A tryptophan on one strand of the target, a C-type lectin domain-containing protein from Ovalentaria, offers its broad indole ring to both chains of an antibody Fv. Around it lie acidic side chains, loops bearing prolines and aromatic residues, and the face of a helix.

Target sequence: SHNHKYECDVGWQSFQAGCYKLLSEKSDWNVAQKACQKMDANLVSIHTLPEMEFIIRNIKKDLDQVWIGLHDREMQMDFQWTDHTPVIFTFWHPYEPNNFRNTQEDCVSMWGPDARWDDVPCNTSLPFICKKLGTKSDGKPQNQECKQVLNVFFHCICC

Starting Fv: VH: EVQLVQSGAEVKKPGESLKISCQAFGYDFTKFNIEWIRQMPGQGLEWIGLIVPALGYTNYNENFKGQATLSADKSSSTAYLQWSSLKASDTAMYFCARRVSGPSSAFRSDYWGQGTMVTVSS VL: DVVMTQTPLSLPVTPGEPASISCTSGQSLLHSRGNNYLHWYLQKPGQSPKLLIYKGSDRFSGVPDRFSGSGSGTDFTLKISRVEAEDVGVYFCSQTLETPRTFGQGTKLEIK

A model of the two together, with the target as the first chain:
Amino acid sequence: SHNHKYECDVGWQSFQAGCYKLLSEKSDWNVAQKACQKMDANLVSIHTLPEMEFIIRNIKKDLDQVWIGLHDREMQMDFQWTDHTPVIFTFWHPYEPNNFRNTQEDCVSMWGPDARWDDVPCNTSLPFICKKLGTKSDGKPQNQECKQVLNVFFHCICC
Amino acid sequence: EVQLVQSGAEVKKPGESLKISCQAFGYDFTKFNIEWIRQMPGQGLEWIGLIVPALGYTNYNENFKGQATLSADKSSSTAYLQWSSLKASDTAMYFCARRVSGPSSAFRSDYWGQGTMVTVSS
Amino acid sequence: DVVMTQTPLSLPVTPGEPASISCTSGQSLLHSRGNNYLHWYLQKPGQSPKLLIYKGSDRFSGVPDRFSGSGSGTDFTLKISRVEAEDVGVYFCSQTLETPRTFGQGTKLEIK
């Protein structure tokens, strides 16, 4: 059986099927998401402890605070990833999220030496992490026009 | 009741290694961080680093990288500080403390262990 | 590293009199949520530090109301309205905004 490797564009780091890139230039959350979209990516989504650990050690490193793709901008306290993957794993600081000041359009950052999550005003200027799917290591590019397979969130199946 | 209980005092010679334990009681060990702080005789407090027990992730003061190693055992709710190749200048009281992370707590340390005196003499 | 400067370093006080300790940070500690990431501790000889005041002004559980904290940004003050014999020890301020966490050098409060 072939143990598939996923390849990433130059300047992106690989973990499992995903590719990750830190953008050190600070921007507000909306600008950061649009910058990721221009690279066919989204602000990073995080689904497991191993993925969180990979990001902290390899991508975020010594930066104190970075944007991630979690937000409740559409509906208060209904947090969603910008890439529309399910929100199952969370890593909040104790007593967060707490709807500080105004509960509308909160955005989420990793903050502090333990990199737990915190809801902050979306106009805060921060570096950010983008995530996109990698291409399979057999040299074939990932098919970006793959059909929807499920009703909610789809990944292209290009094998 | 929240309590951190550290291992007992130790007397060491230069070049020996050290391992101090800090056992947590009265709270969910994986929801909070453990930080380590030392105090040399007659002097102030130096932050060594912290561990995030949920991840095993560590963050060190640059002054102690390569010397200090932090670890945690979730099953026994115990954090450890290891120190390699002790010097006489490492004679100090070593404390563990529970750190409540995030903006609501302002990352305060609310409960401290009783301290472990480590004496390194040639 | 954020330098924390305490004054005075030694504070002899007559019982029943007020006491005041200053703490100055090398950079502003005012940050998220309008909080100050500055905390005060008391350490008696042979004991661990105990939290007195967090976020610059919030009294920790069980701390007598004769202890109060004030200030914001770079300048903070701990006050004891009436010093008692049990208040003897070394007082530390500490910042938690920047890594590494740093402490003031301590103020030794003594009964004269």

All structures and binding effects here are inferred by computation, not observed in experiments. Numbering runs sequentially along each chain, without an antibody numbering scheme.

The tryptophan is target Trp111, contacted at the outset by CDR-H3 and CDR-L1. CDR-H3 also follows the target loop from His93 to Asn98, while CDR-H2 reaches target Phe91 and the helix. Each variant is made from the best design so far, called the current lead, and compared with it.

## Variant 1: heavy-chain S109N

With heavy-chain S109N, predicted affinity is lower than that of the starting design. The CDR-H3 serine has no lasting contact with the target, and the asparagine variant cannot be placed reliably, so contacts do not explain the loss. The starting design remains the current lead.

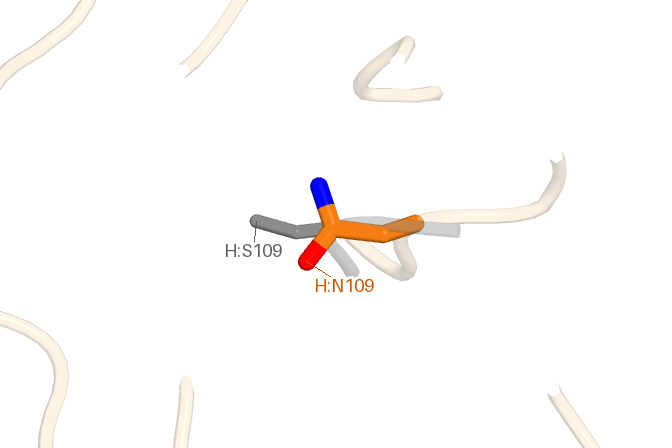
Heavy-chain S109N is shown with the old side chain in gray and the new in orange; target residues, blue in close-ups, are too distant to appear here. Each close-up shows one of several predicted models, with close polar atoms joined by dashes; the text goes by what most predictions agree on, which may be fewer bonds.

## Variant 2: heavy-chain A54W

For this binder, heavy-chain A54W is predicted to hinder binding. The alanine in CDR-H2 rests its methyl group on target Phe91. With tryptophan, the arrangement of the complex is uncertain. An aromatic neighbor does not guarantee room for stacking, and the indole may simply be too large. Alanine stays.

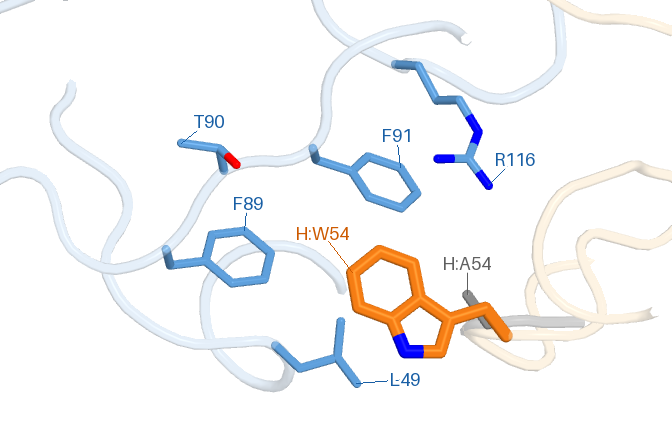
Heavy-chain A54W is shown with target Leu49, Phe89, Thr90, Phe91 and Arg116.

## Variant 3: heavy-chain T30D

Heavy-chain T30D is expected to leave the strength of the complex about the same. This CDR-H1 position hydrogen-bonds to target Arg116 through its backbone, before and after the change. Aspartate gains no salt bridge to the arginine, and a backbone contact often tolerates a different side chain. The change is not kept.

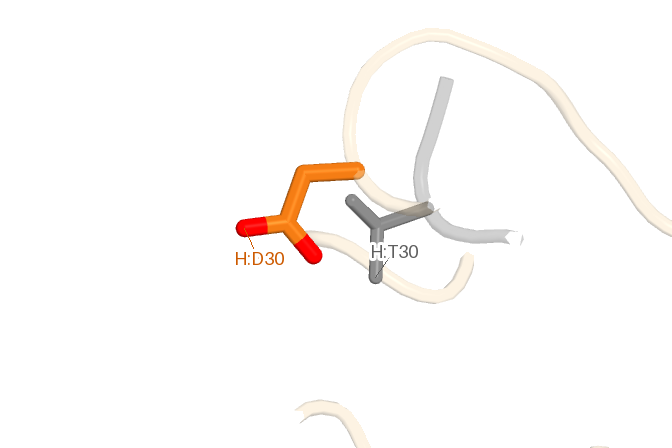
Heavy-chain T30D is shown with no target residue near enough to draw.

## Variant 4: heavy-chain F107L

The modeled complex suggests that heavy-chain F107L tightens binding greatly. The CDR-H3 phenylalanine lies against target His93, Trp111, Gly112 and Pro113, whereas leucine keeps only Trp111.

Elsewhere, heavy-chain Phe32 gains packing against target Tyr95, and heavy-chain Leu55 trades target Leu49 for Asp114. Heavy-chain Leu50 loses target Pro113, and heavy-chain Pro103 loses target Glu96. The smaller, still hydrophobic leucine may let the surrounding loops settle more comfortably: touching more residues need not mean fitting better. This variant becomes the current lead.

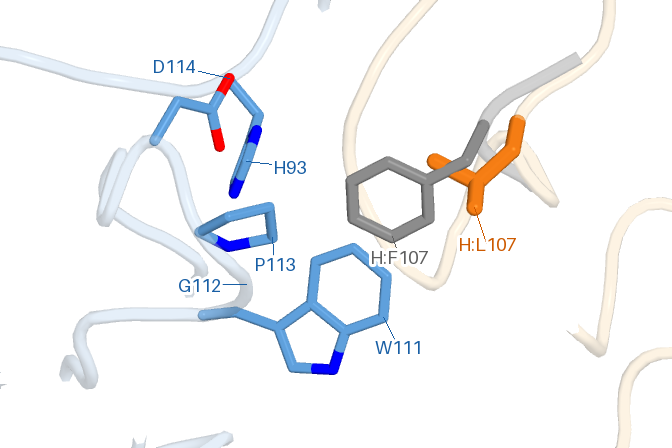
Heavy-chain F107L is shown with target His93, Trp111, Gly112, Pro113 and Asp114.

## Variant 5: heavy-chain S101H

The heavy-chain S101H variant's computed affinity is far below that of the current lead. The serine in CDR-H3 hydrogen-bonds to target His93 and Asp114, linking separate loops of the site. No dependable binding geometry emerges for histidine. Although imidazole can form hydrogen bonds, it probably cannot fit where the small hydroxyl does. Serine stays.

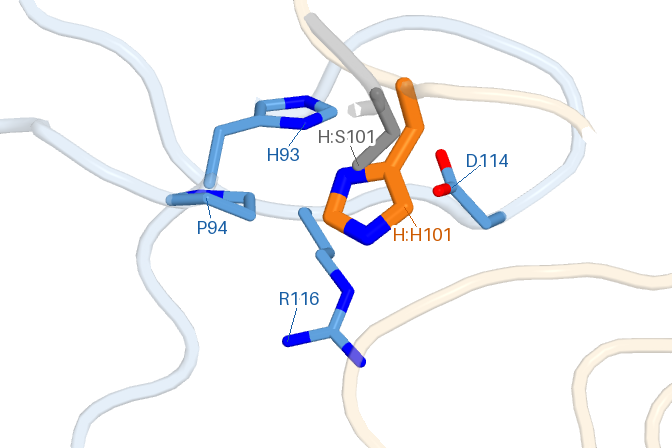
Heavy-chain S101H is shown with target His93, Pro94, Asp114 and Arg116.

## Variant 6: heavy-chain Y57R

Heavy-chain Y57R is predicted to be roughly neutral for binding. Both tyrosine and arginine at this CDR-H2 position lean on target Ile56 in the helix, and heavy-chain Leu55 gains contact with target Glu53. The aliphatic stem of arginine plausibly substitutes for the ring, while its charge brings no evident benefit. The current lead keeps tyrosine.

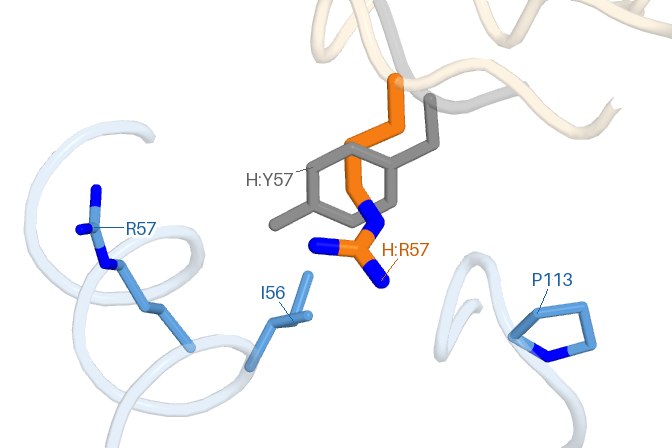
Heavy-chain Y57R is shown with target Ile56, Arg57 and Pro113.

## Variant 7: heavy-chain S101Y

Note that heavy-chain S101Y is expected to weaken the complex severely. It replaces the serine that bonds to target His93 and Asp114, and the resulting complex is too uncertain to assign contacts. Tyrosine retains a hydroxyl but carries it much farther from the backbone. Together with the histidine result, this suggests a need for a short side chain. The change is dropped.

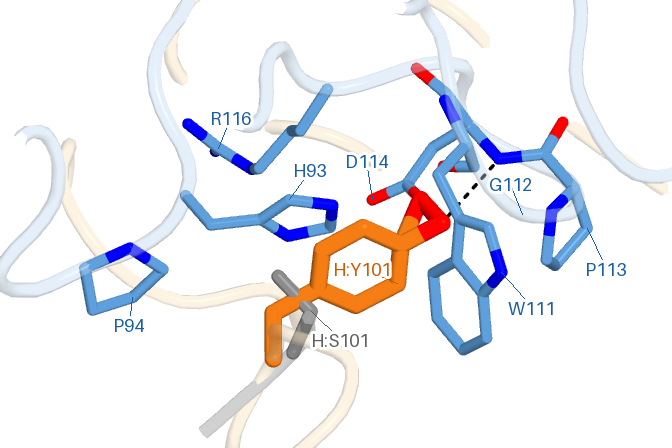
Heavy-chain S101Y is shown with target residues including His93, Trp111 and Asp114.

## Variant 8: heavy-chain F32M

Modeling suggests that heavy-chain F32M loosens binding considerably. In the current lead, this CDR-H1 phenylalanine covers target Pro94 and Tyr95; methionine reaches only Pro94. Light-chain Arg33 gains a hydrogen bond to the backbone of target Asp119, apparently without compensating. A flexible thioether is likely a poor replacement for a flat face against proline and tyrosine rings. Phenylalanine stays.

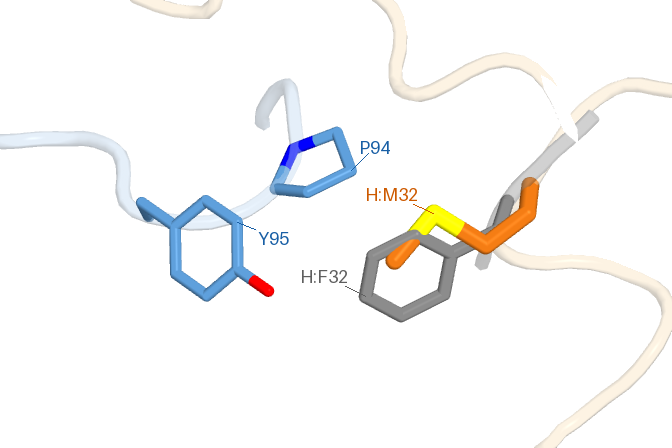
Heavy-chain F32M is shown with target Pro94 and Tyr95.

## Variant 9: heavy-chain K31D and L107Y

With heavy-chain K31D and L107Y together, predicted affinity falls far below that of the current lead. Beforehand, the CDR-H1 lysine only grazes target Pro94 and Arg116, and the leucine sits against target Trp111. Neither replacement can be positioned with confidence. Restoring an aromatic ring may undo the benefit of F107L, but the charge reversal could also contribute, and this variant cannot separate them. Neither change is kept.

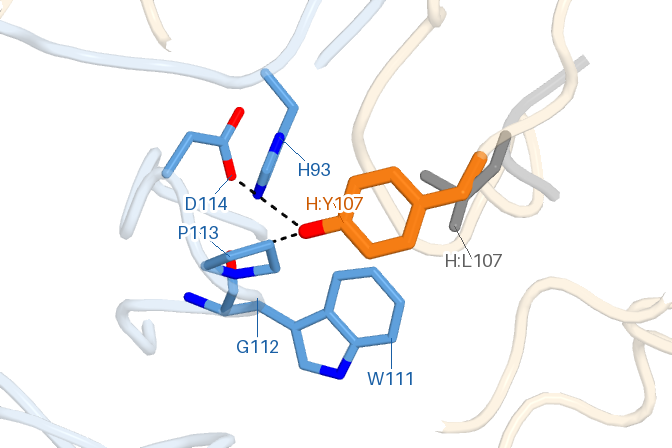
Heavy-chain L107Y is shown with target His93, Trp111, Gly112, Pro113 and Asp114.

## Variant 10: heavy-chain P103Y

For this binder, heavy-chain P103Y is predicted to hinder binding strongly. The CDR-H3 proline fits against target Trp111 and Asp118, which tyrosine merely brushes despite its greater size. Proline offers a compact ring and restricts the backbone, so the loss may reflect both poorer packing and a less well-shaped loop. Proline stays.

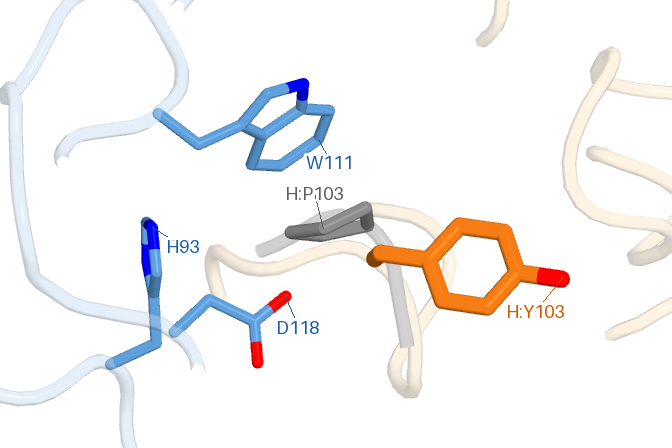
Heavy-chain P103Y is shown with target His93, Trp111 and Asp118.

## Variant 11: heavy-chain L50F

Heavy-chain L50F is expected to strengthen the complex. In the current lead, this CDR-H2 leucine has no persistent target contact, while phenylalanine just reaches target Pro113. Aromatic faces pair well with proline, though so light a touch may not explain the whole gain. The variant, carrying F107L and L50F, becomes the current lead.

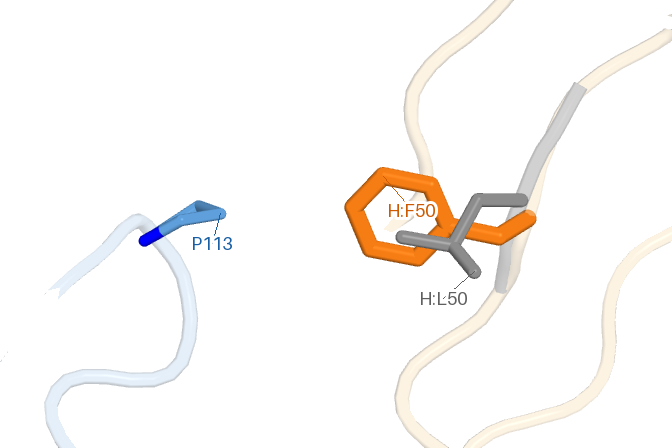
Heavy-chain L50F is shown with target Pro113.

## Variant 12: heavy-chain S104A

The modeled complex suggests that heavy-chain S104A makes little difference to binding. The CDR-H3 serine hydrogen-bonds to target Glu96; alanine gives up that bond and only skims target Glu96 and Asn98. A hydrogen bond can be worth little when water serves its partners equally well, which may be the case here. The current lead retains serine.

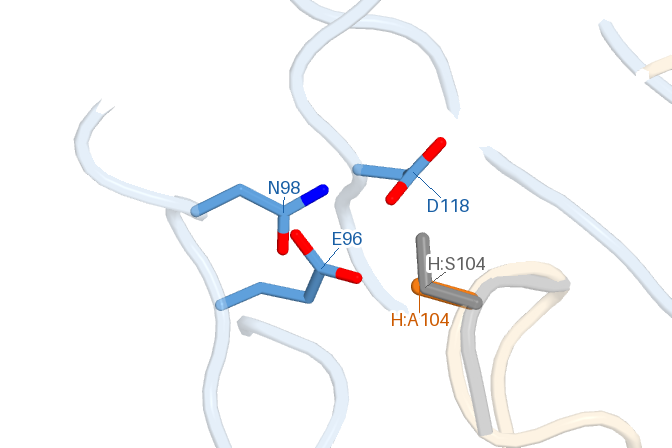
Heavy-chain S104A is shown with target Glu96, Asn98 and Asp118.

## Variant 13: light-chain Y37L

The light-chain Y37L variant's computed affinity is lower than the current lead's. The CDR-L1 tyrosine makes glancing contact with target Trp111, and leucine holds no regular contact at all. Heavy-chain Leu55 also shifts from target Asp114 to Glu53. The longer aromatic side chain may help enclose the target's indole or support neighboring loops. Tyrosine stays.

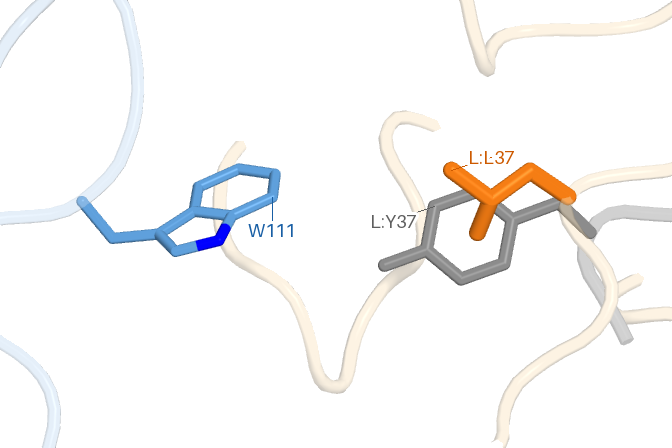
Light-chain Y37L is shown with target Trp111.

## Variant 14: heavy-chain V100F

Heavy-chain V100F is predicted to impair binding greatly. The CDR-H3 valine nestles against target Pro94 and Tyr95, but phenylalanine retains only Tyr95. Heavy-chain Leu55 leaves target Ile56 and Asp114 for Leu49. Meanwhile, light-chain His31 gains a hydrogen bond to target Asp64, and light-chain Tyr37 presses more closely on target Trp111. Such scattered effects suggest that the larger ring pushes the Fv into a poorer overall fit. Valine stays.

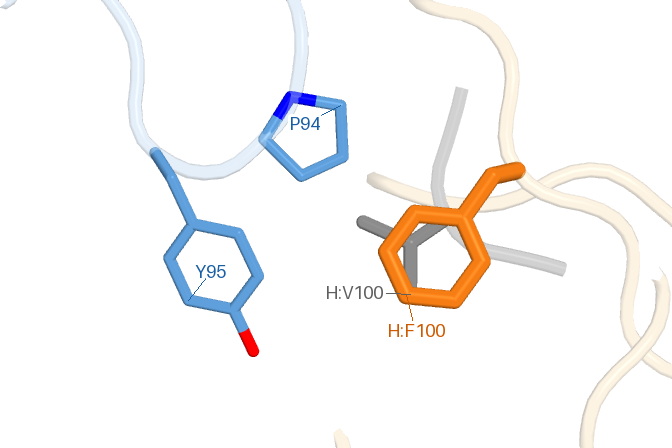
Heavy-chain V100F is shown with target Pro94 and Tyr95.

## Variant 15: heavy-chain A54I and S109N

Together, heavy-chain A54I and S109N are expected to strengthen the complex. Isoleucine preserves alanine's contact with target Phe91 and extends to target Leu49. Asparagine, like the serine it replaces, has no stable target contact.

Better filling of a hydrophobic patch is a reasonable explanation, especially since S109N alone is unfavorable in the starting design. However, A54I is not tested alone and the background differs, so the gain belongs to the pair. Both changes enter the current lead.

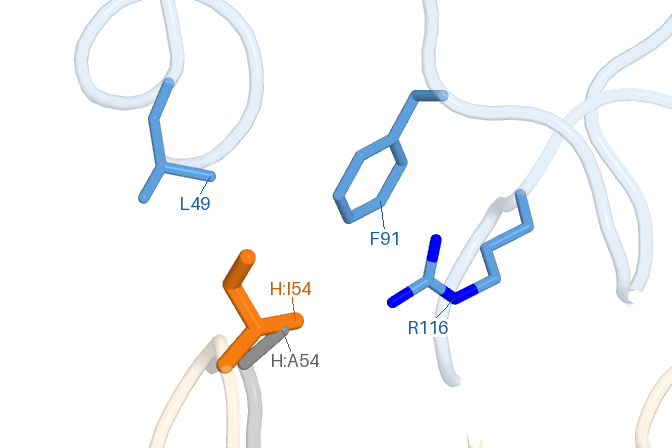
Heavy-chain A54I is shown with target Leu49, Phe91 and Arg116.

## Variant 16: heavy-chain F32N

Modeling suggests that heavy-chain F32N loosens binding sharply. The change removes the ring lying against target Pro94 and Tyr95, and the variant has no trustworthy placement on the target. Asparagine is small and polar, yet hydrophobic methionine also fares badly here, so ring shape probably matters as well as hydrophobicity. Phenylalanine stays.

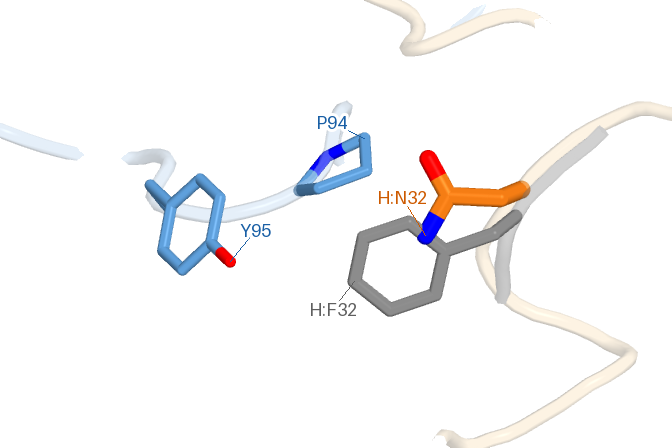
Heavy-chain F32N is shown with target Pro94 and Tyr95.

## What the target wants

The best design overall is variant 15, which carries heavy-chain L50F, A54I, F107L and S109N and is predicted to bind far better than the starting Fv.

Final Fv: VH: EVQLVQSGAEVKKPGESLKISCQAFGYDFTKFNIEWIRQMPGQGLEWIGFIVPILGYTNYNENFKGQATLSADKSSSTAYLQWSSLKASDTAMYFCARRVSGPSSALRNDYWGQGTMVTVSS VL: DVVMTQTPLSLPVTPGEPASISCTSGQSLLHSRGNNYLHWYLQKPGQSPKLLIYKGSDRFSGVPDRFSGSGSGTDFTLKISRVEAEDVGVYFCSQTLETPRTFGQGTKLEIK

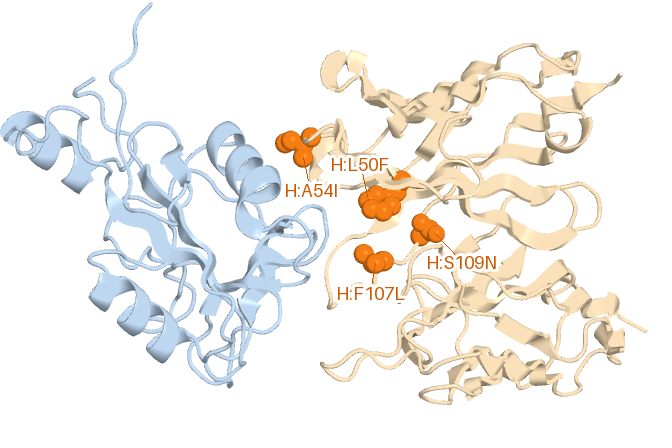
The whole final complex is shown with the target in pale blue, the binder in pale orange and the side chains that differ from the start as orange spheres.

In this confidently modeled interface, CDR-H3 is central, and the predictions favor compact side chains there. On the heavy chain, these are Val100 against target Pro94 and Tyr95, Ser101 bonding to target His93 and Asp114, and Pro103 and Leu107 against target Trp111.

Around that center, they favor aromatic rings: heavy-chain Phe32 on target Pro94 and Tyr95, heavy-chain Phe50 on target Pro113, and light-chain Tyr37 on target Trp111. A medium-sized aliphatic residue at heavy-chain position 54 appears to suit target Leu49 and Phe91, at least alongside heavy-chain Asn109.

The final model also has hydrogen bonds from heavy-chain Asn33 to target Asp114 and from heavy-chain Arg98 to target Tyr95, plus a salt bridge from light-chain Arg33 to target Asp118, though no variant changes these residues. Heavy-chain positions 30, 57 and 104 tolerate the replacements tried.

The predictions argue against bulky aromatics at heavy-chain positions 100, 101, 103 and 107, against tryptophan at heavy-chain position 54, and against removing the rings of heavy-chain Phe32 or light-chain Tyr37.